The target is a MoaD/ThiS family protein from a Pseudomonadota bacterium.

Target sequence: MTITLKTFANIRDIVGARELTIELPAGARLGDLFEYLTQTFGKNFDRQIRNQITGEMVPFLILVNDVAFRSTQDMEQPLHHGDVVTIMIPFDGG

Starting minibinder sequence: GKDVFYVDLEGDDDDLEYIKLVLKAAKQLKNPEVYFNSPGLSSEYKEYIKKFAKENPSVKIFFVKLQ

The two are predicted to dock like this:
Amino acid sequence: MTITLKTFANIRDIVGARELTIELPAGARLGDLFEYLTQTFGKNFDRQIRNQITGEMVPFLILVNDVAFRSTQDMEQPLHHGDVVTIMIPFDGG
Amino acid sequence: GKDVFYVDLEGDDDDLEYIKLVLKAAKQLKNPEVYFNSPGLSSEYKEYIKKFAKENPSVKIFFVKLQ
């Protein structure tokens, strides 16, 4: 299945594009997207989404289409073909 | 508890799109507070955000100057 990642602010700098088309296995979830992004973009991306001391996800929001999800509790949310995802990481939240 | 977001725009031509997406997400939260770094905002963007705040009083919006 194909999803579109829209990027802004720090995420855009890391990805190097305003929009990225991503192929994921059927049945993939939000957590699978973030694992893909960490594998693809490495430490620069990982530092944006994880506390580097504890290893835990930092709190931020994700829009999937028009619906908001939280990084700290919604990683099992299923994705579907054609979904548009926006990552909204708070500045210097930790 | 509160859901606190800090927005510091980079002066990109699609910054208004990002503002709209942040505000759309904030409306879905129980107790949202959004802090916009004011020096990064044009008058046009500030007017949009102020209109949104009047129409959506459950979303607490602050204009701040980050150091």

All structures and binding outcomes described here were computed, not measured.

## Variant 1: positions 8 and 21

Changing the binder's Asp8 to Arg and Leu21 to Asn put it ahead of the starting design in the prediction. Loop residue Arg8 packed against target Phe91, which the shorter Asp had only grazed. In the first helix, Asn21 kept contact with target Leu63 but gave up Phe8. Either edit could explain the gain, and both were carried forward in what became the current lead.

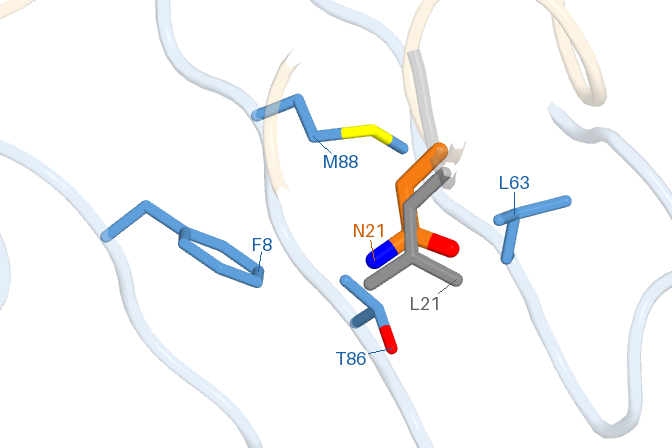
Leu21 to Asn near target Phe8, Leu63, Thr86 and Met88, with the old side chain gray, the new one orange and target residues blue. Only one of the repeated predictions is pictured each time, with dashes for its possible hydrogen bonds; the text goes by what most predictions agree on, which may be fewer bonds.

## Variant 2: positions 10 and 29

With Glu10 to Asp and Leu29 to Ile, both in loops, computed binding went down. Asp10 lost the packing on target Ala9 and sat near target Asp13, where like charges may have repelled. Ile29 touched target Leu61 as well as Arg70, but the current lead stayed in place.

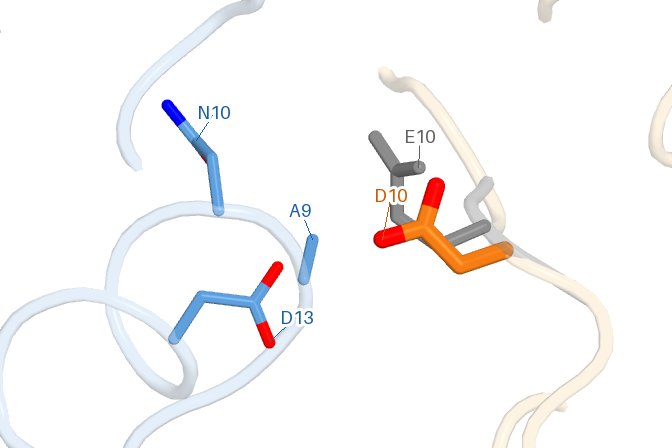
Glu10 to Asp beside target Ala9, Asn10 and Asp13.

## Variant 3: positions 17 and 21

Glu17 to Met with Asn21 to Leu came out far behind in the prediction. Both helix residues packed on target Phe8, but uncharged Met17 could not keep the glutamate's salt bridge to target Lys6. That lost charge pair was a plausible cause, though reversing the earlier edit at 21 may have contributed.

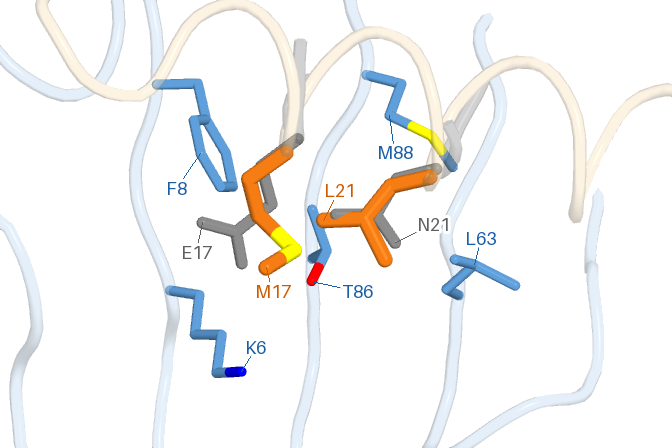
Glu17 to Met and Asn21 to Leu near target Lys6, Phe8 and Leu63.

## Variant 4: positions 14, 18 and 67

Asp14 to Val, Tyr18 to Met and Gln67 to Tyr sent computed binding sharply down. No reliable binding arrangement emerged, so new contacts could not be read. Asp14 had formed salt bridges with target Arg12 and Arg18, while Tyr18 had rested on target Phe8, Ala9 and Met88. Those losses probably mattered more than the edit to the barely engaged C-terminal Gln67.

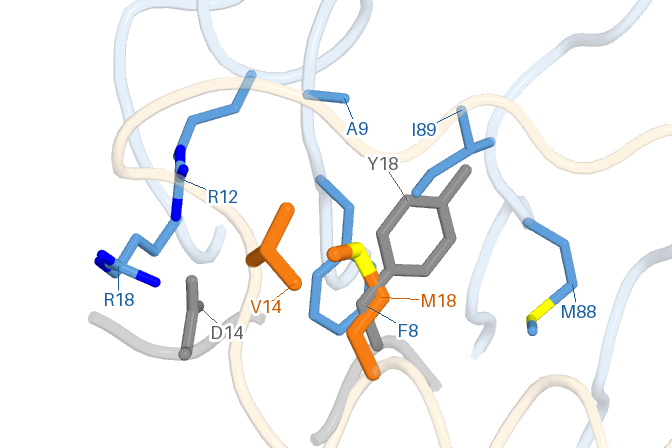
Asp14 to Val and Tyr18 to Met near target Phe8, Arg12, Arg18 and Met88.

## Variant 5: positions 6 and 18

A variant combining Tyr6 to Ile and Tyr18 to His was predicted to bind much more weakly. Its placement on the target was uncertain. Tyr6, in the first strand, had only brushed target Pro90, so suspicion fell on His18, a smaller, more polar ring for the hydrophobic patch around target Phe8 and Met88.

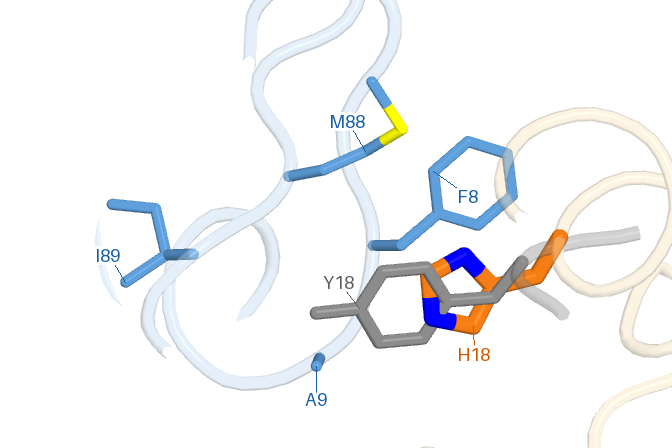
Tyr18 to His near target Phe8, Ala9, Met88 and Ile89.

## Variant 6: positions 21 and 66

Asn21 to Leu plus Leu66 to Tyr fell behind the current lead in the prediction. Leu21 regained target Phe8, while binder Ala25 shifted from target Leu61 and Leu63 toward Met88. Position 66 made no lasting contact before or after, hinting that the leucine at 21 was responsible despite its extra packing.

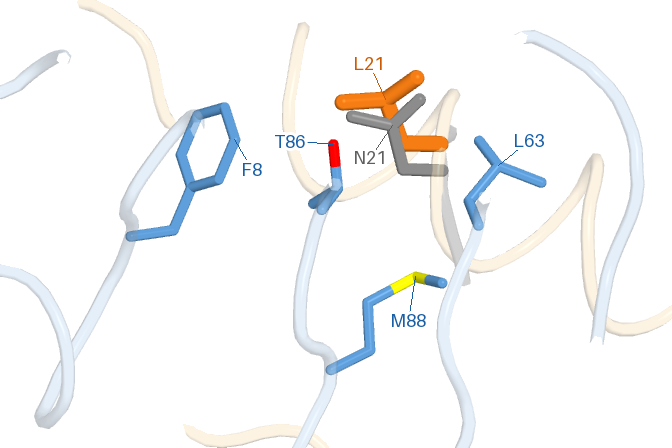
Asn21 to Leu near target Phe8, Leu63, Thr86 and Met88.

## Variant 7: positions 10 and 29

Computed binding dropped steeply with Glu10 to Asp and Leu29 to Arg. The complex could not be modelled with confidence. Variant 2 differed only in having Ile29, so the extra decline traced to the arginine. Leu29 had leaned on target Arg70, and a second positive charge there may have been repelled.

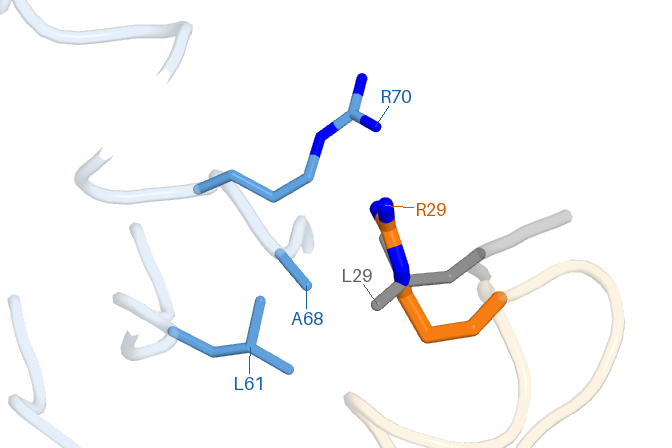
Leu29 to Arg near target Leu61, Ala68 and Arg70.

## Variant 8: positions 5 and 18

Phe5 to Leu together with Tyr18 to Phe gave weaker predicted binding. In the strand, Leu5 kept target Leu61 but traded Phe60 for Phe91. Phe18, lacking only tyrosine's hydroxyl, held target Phe8 but lost Ala9 and Met88. The thinner packing suggested that even conservative edits here could be costly.

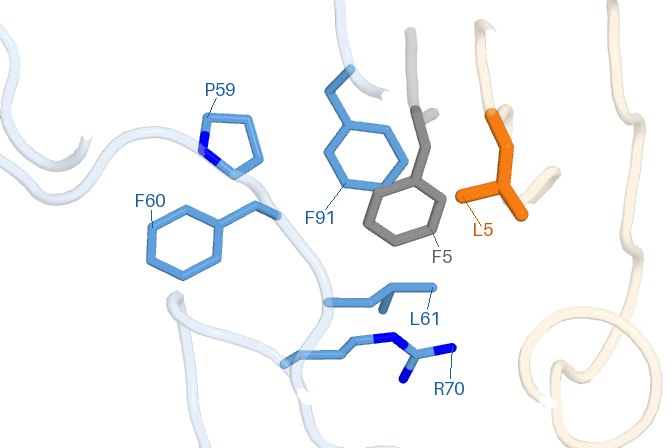
Phe5 to Leu near target Phe60, Leu61 and Phe91.

## Variant 9: positions 6, 12 and 22

After Tyr6 to Pro, Asp12 to Glu and Val22 to Ile, the binder was predicted to bind more tightly. Pro6 packed on target Pro90 and made a backbone hydrogen bond with target Phe91, while neighboring Phe5 left target Phe60 and gained Met88, Ile89 and Pro90. The longer Glu12 bridged to target Arg18 as well as Arg12. Ile22 touched target Met88, as valine had. Their separate contributions were unresolved, and all three joined the current lead.

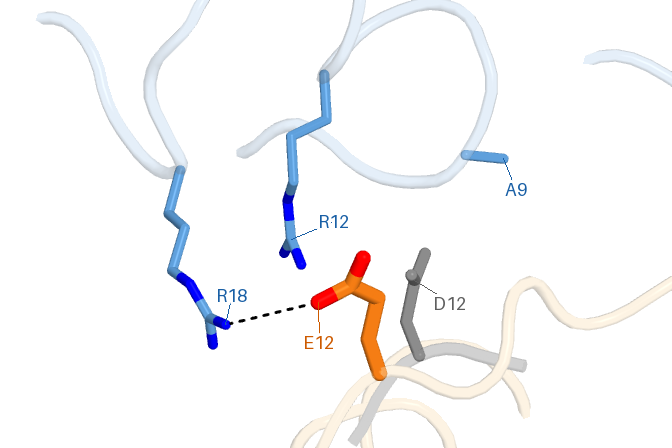
Asp12 to Glu beside target Ala9, Arg12 and Arg18.

## Variant 10: positions 24 and 67

The pairing of Lys24 to Asn and Gln67 to Val landed far behind in the prediction. From the helix, Lys24 had packed on target Leu63 and Asp66 and formed a salt bridge with the latter. Short, neutral Asn24 offered only a hydrogen bond to the Asp66 backbone, probably a poor substitute. Position 67 remained marginal.

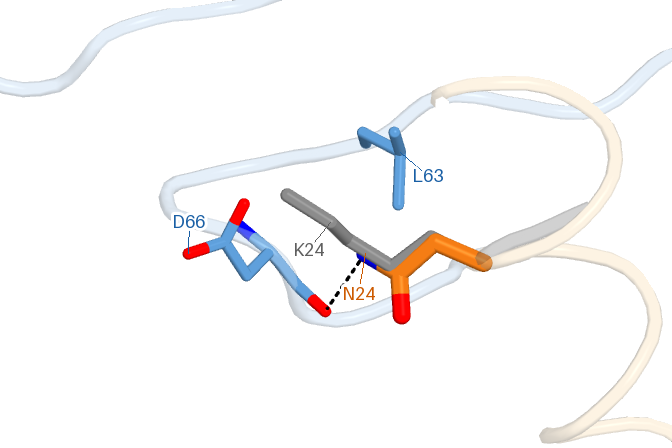
Lys24 to Asn beside target Leu63 and Asp66.

## Variant 11: positions 24 and 30

Lys24 to Ile and Lys30 to Glu lowered computed binding. Ile24 preserved the packing on target Leu63 and Asp66 but not the salt bridge, and loop position 30 still only skimmed target Arg70. The milder decline than in variant 10 suggested that lysine's carbon chain and its charge both helped.

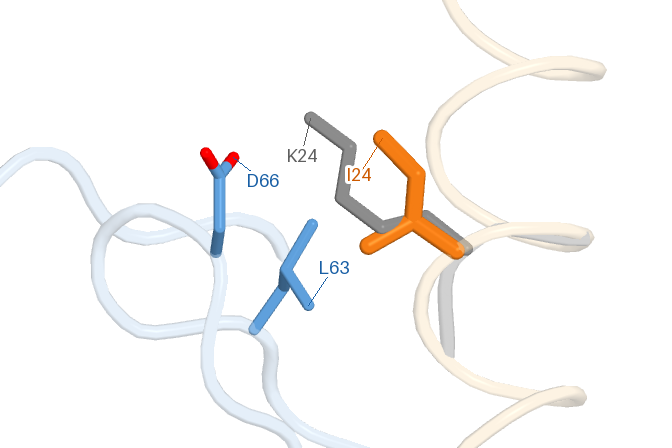
Lys24 to Ile beside target Leu63 and Asp66.

## Variant 12: positions 8 and 12

Two charge reversals, Arg8 to Glu and Glu12 to Lys, left the binder predicted to bind far more weakly. Glu8 still packed on target Phe91. Lys12 found a salt bridge with target Asp13 but forfeited those with Arg12 and Arg18, and a positive charge probably sat badly near these arginines.

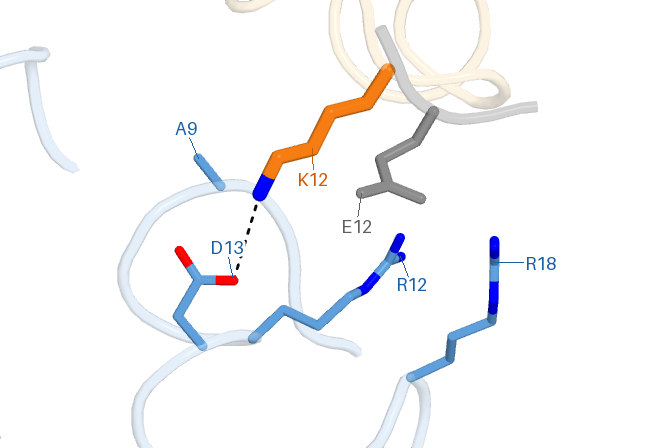
Glu12 to Lys near target Arg12, Asp13 and Arg18.

## Variant 13: positions 26 and 67

Computed binding went up with Ala26 to Met and Gln67 to Asn. Alanine had made no persistent contact, whereas the long, flexible Met26 reached from the helix to target Leu61. Asn67 only brushed target Phe91 and Gly93, making the new hydrophobic packing the likelier explanation. Both edits were kept in the current lead.

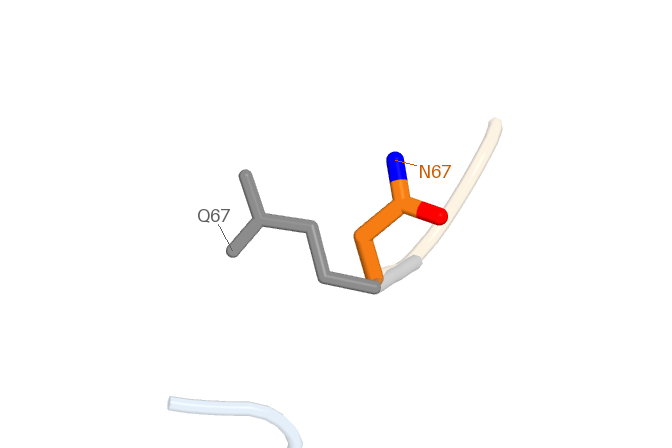
Gln67 to Asn, with no target residue close enough to be drawn.

## Variant 14: positions 13 and 17

Asp13 to Glu alongside Glu17 to Met trailed far behind in the prediction. Loop residue Glu13 kept its salt bridge to target Arg18 and added packing there. Met17 lost the bridge to target Lys6, as in variant 3, strengthening the case for an acid at 17. Binder Pro6 and Met26 also lost their packing.

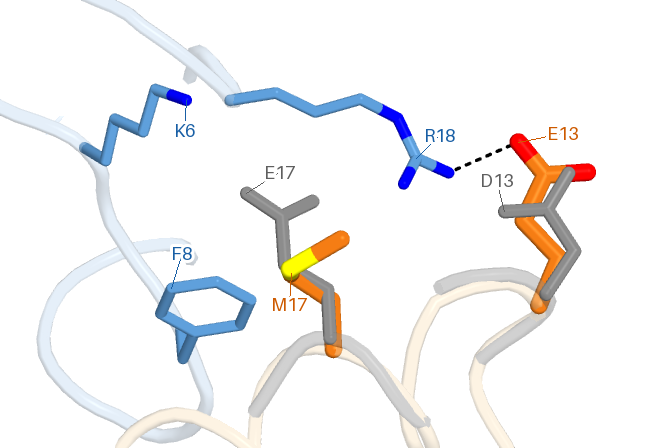
Asp13 to Glu and Glu17 to Met near target Lys6, Phe8 and Arg18.

## Variant 15: positions 17, 25 and 29

With Glu17 to Tyr, Ala25 to Val and Leu29 to Val, predicted binding was much weaker. The binder docked differently: Tyr17 lay against target Arg70, away from Lys6, and both valines touched target Phe8. Losing the salt bridge or enlarging position 25 may have unsettled the original arrangement.

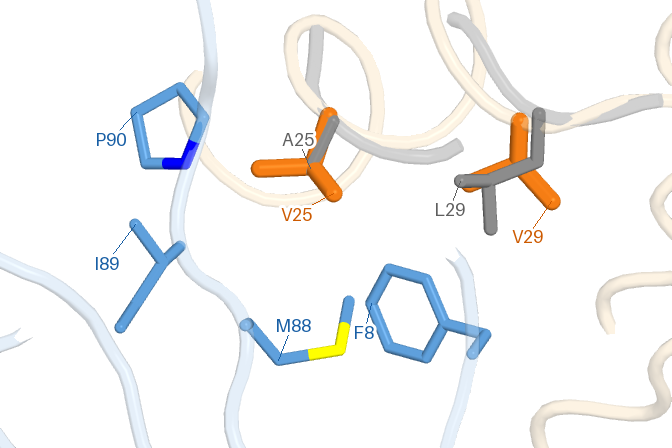
Ala25 to Val and Leu29 to Val near target Phe8, Met88 and Pro90, with the old binder laid onto the new pose.

## Variant 16: positions 21, 22 and 27

Three helix edits, Asn21 to Ala, Ile22 to Val and Lys27 to Ala, left computed binding essentially unchanged. Ala21 only grazed target Leu63 and Thr86, where asparagine had packed. Val22 still met target Met88, and position 27 stayed out of contact. These sites appeared to tolerate smaller side chains, and the current lead was retained.

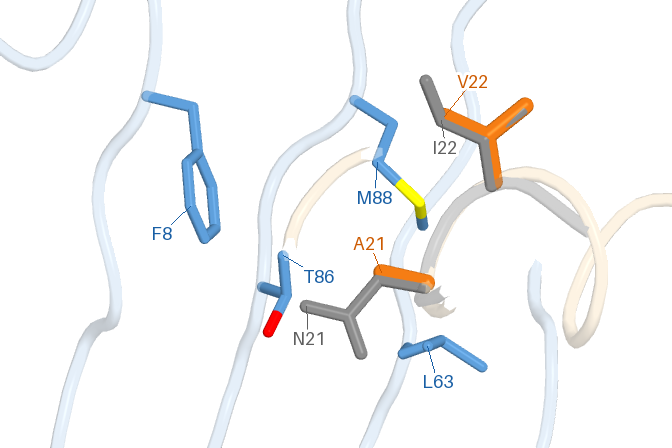
Asn21 to Ala and Ile22 to Val near target Leu63, Thr86 and Met88.

## Variant 17: positions 5 and 10

Phe5 to Val and Glu10 to Ile produced a large fall in computed binding. The phenylalanine ring had spanned target Leu61, Met88, Ile89 and Pro90, but valine reached only Leu61, probably leaving that hydrophobic surface poorly covered. Ile10 also lost target Ala9, and binder Glu12 lost its bridge to target Arg18.

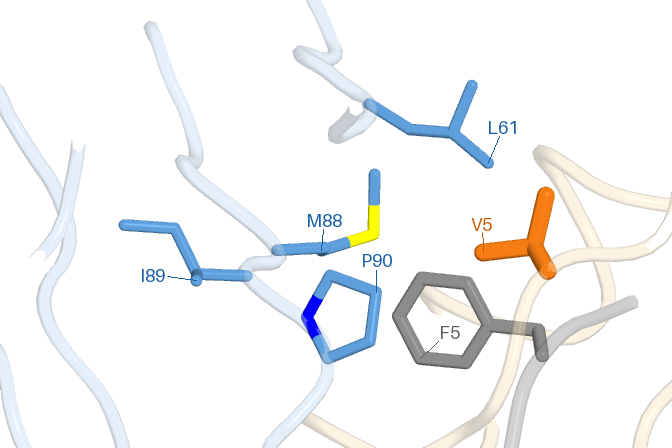
Phe5 to Val near target Leu61, Met88, Ile89 and Pro90.

## Variant 18: positions 25 and 66

The variant carrying Ala25 to Val and Leu66 to His came out behind in the prediction. Val25 added target Leu61 and Ala68 to its contacts, but binder Tyr18, Asn21 and Met26 each lost one, as though the extra bulk had wedged the helix outward. His66 also gave up leucine's packing on target Phe91.

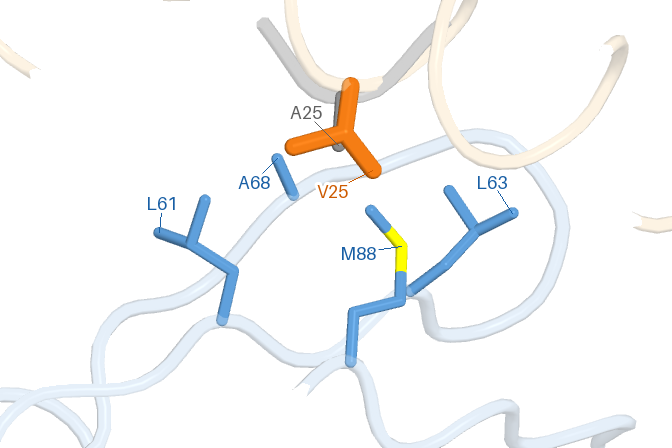
Ala25 to Val among target Leu61, Leu63, Ala68 and Met88.

## What the predictions favor

Variant 13 was the best design, far ahead of the start in predicted binding and with a confidently modelled interface. It carried Tyr6 to Pro, Asp8 to Arg, Asp12 to Glu, Leu21 to Asn, Val22 to Ile, Ala26 to Met and Gln67 to Asn.

Final sequence: GKDVFPVRLEGEDDDLEYIKNILKAMKQLKNPEVYFNSPGLSSEYKEYIKKFAKENPSVKIFFVKLN

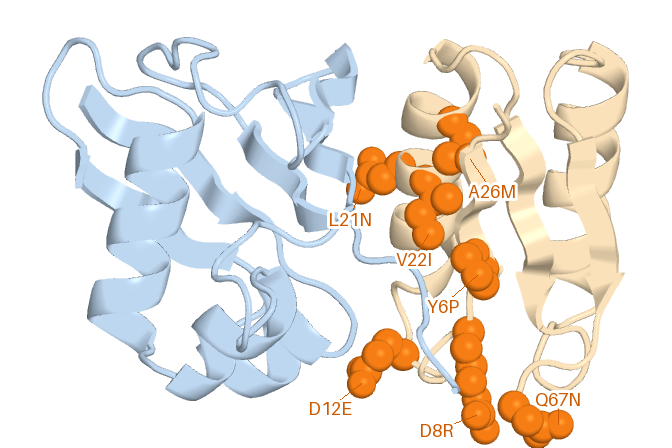
The final complex, with the target pale blue, the binder pale orange and side chains that differ from the start as orange spheres.

Because edits came in groups, preferences at single positions remained inferences. The predictions favored hydrophobic cover for target Phe8, Leu61 and Met88 through Phe91, supplied by binder Phe5, Pro6, Tyr18, Met26, Leu29 and Val or Ile at 22. Binder Arg8 also packed on target Phe91, and Gln28 hydrogen-bonded to the target backbone at Asp66 and Ala68.

Around that patch, they favored matched charges: binder acids at 12, 13 and 14 facing target Arg12 and Arg18, Glu17 for target Lys6, and Lys24 for target Asp66. Small residues suited binder positions 21 (Asn or Ala) and 25 (Ala).

The predictions argued against shrinking the binder's aromatics at 5 and 18, replacing Glu10, adding bulk at 21 or 25, placing positive charge at 12 or 29, and trading a salt bridge for packing alone.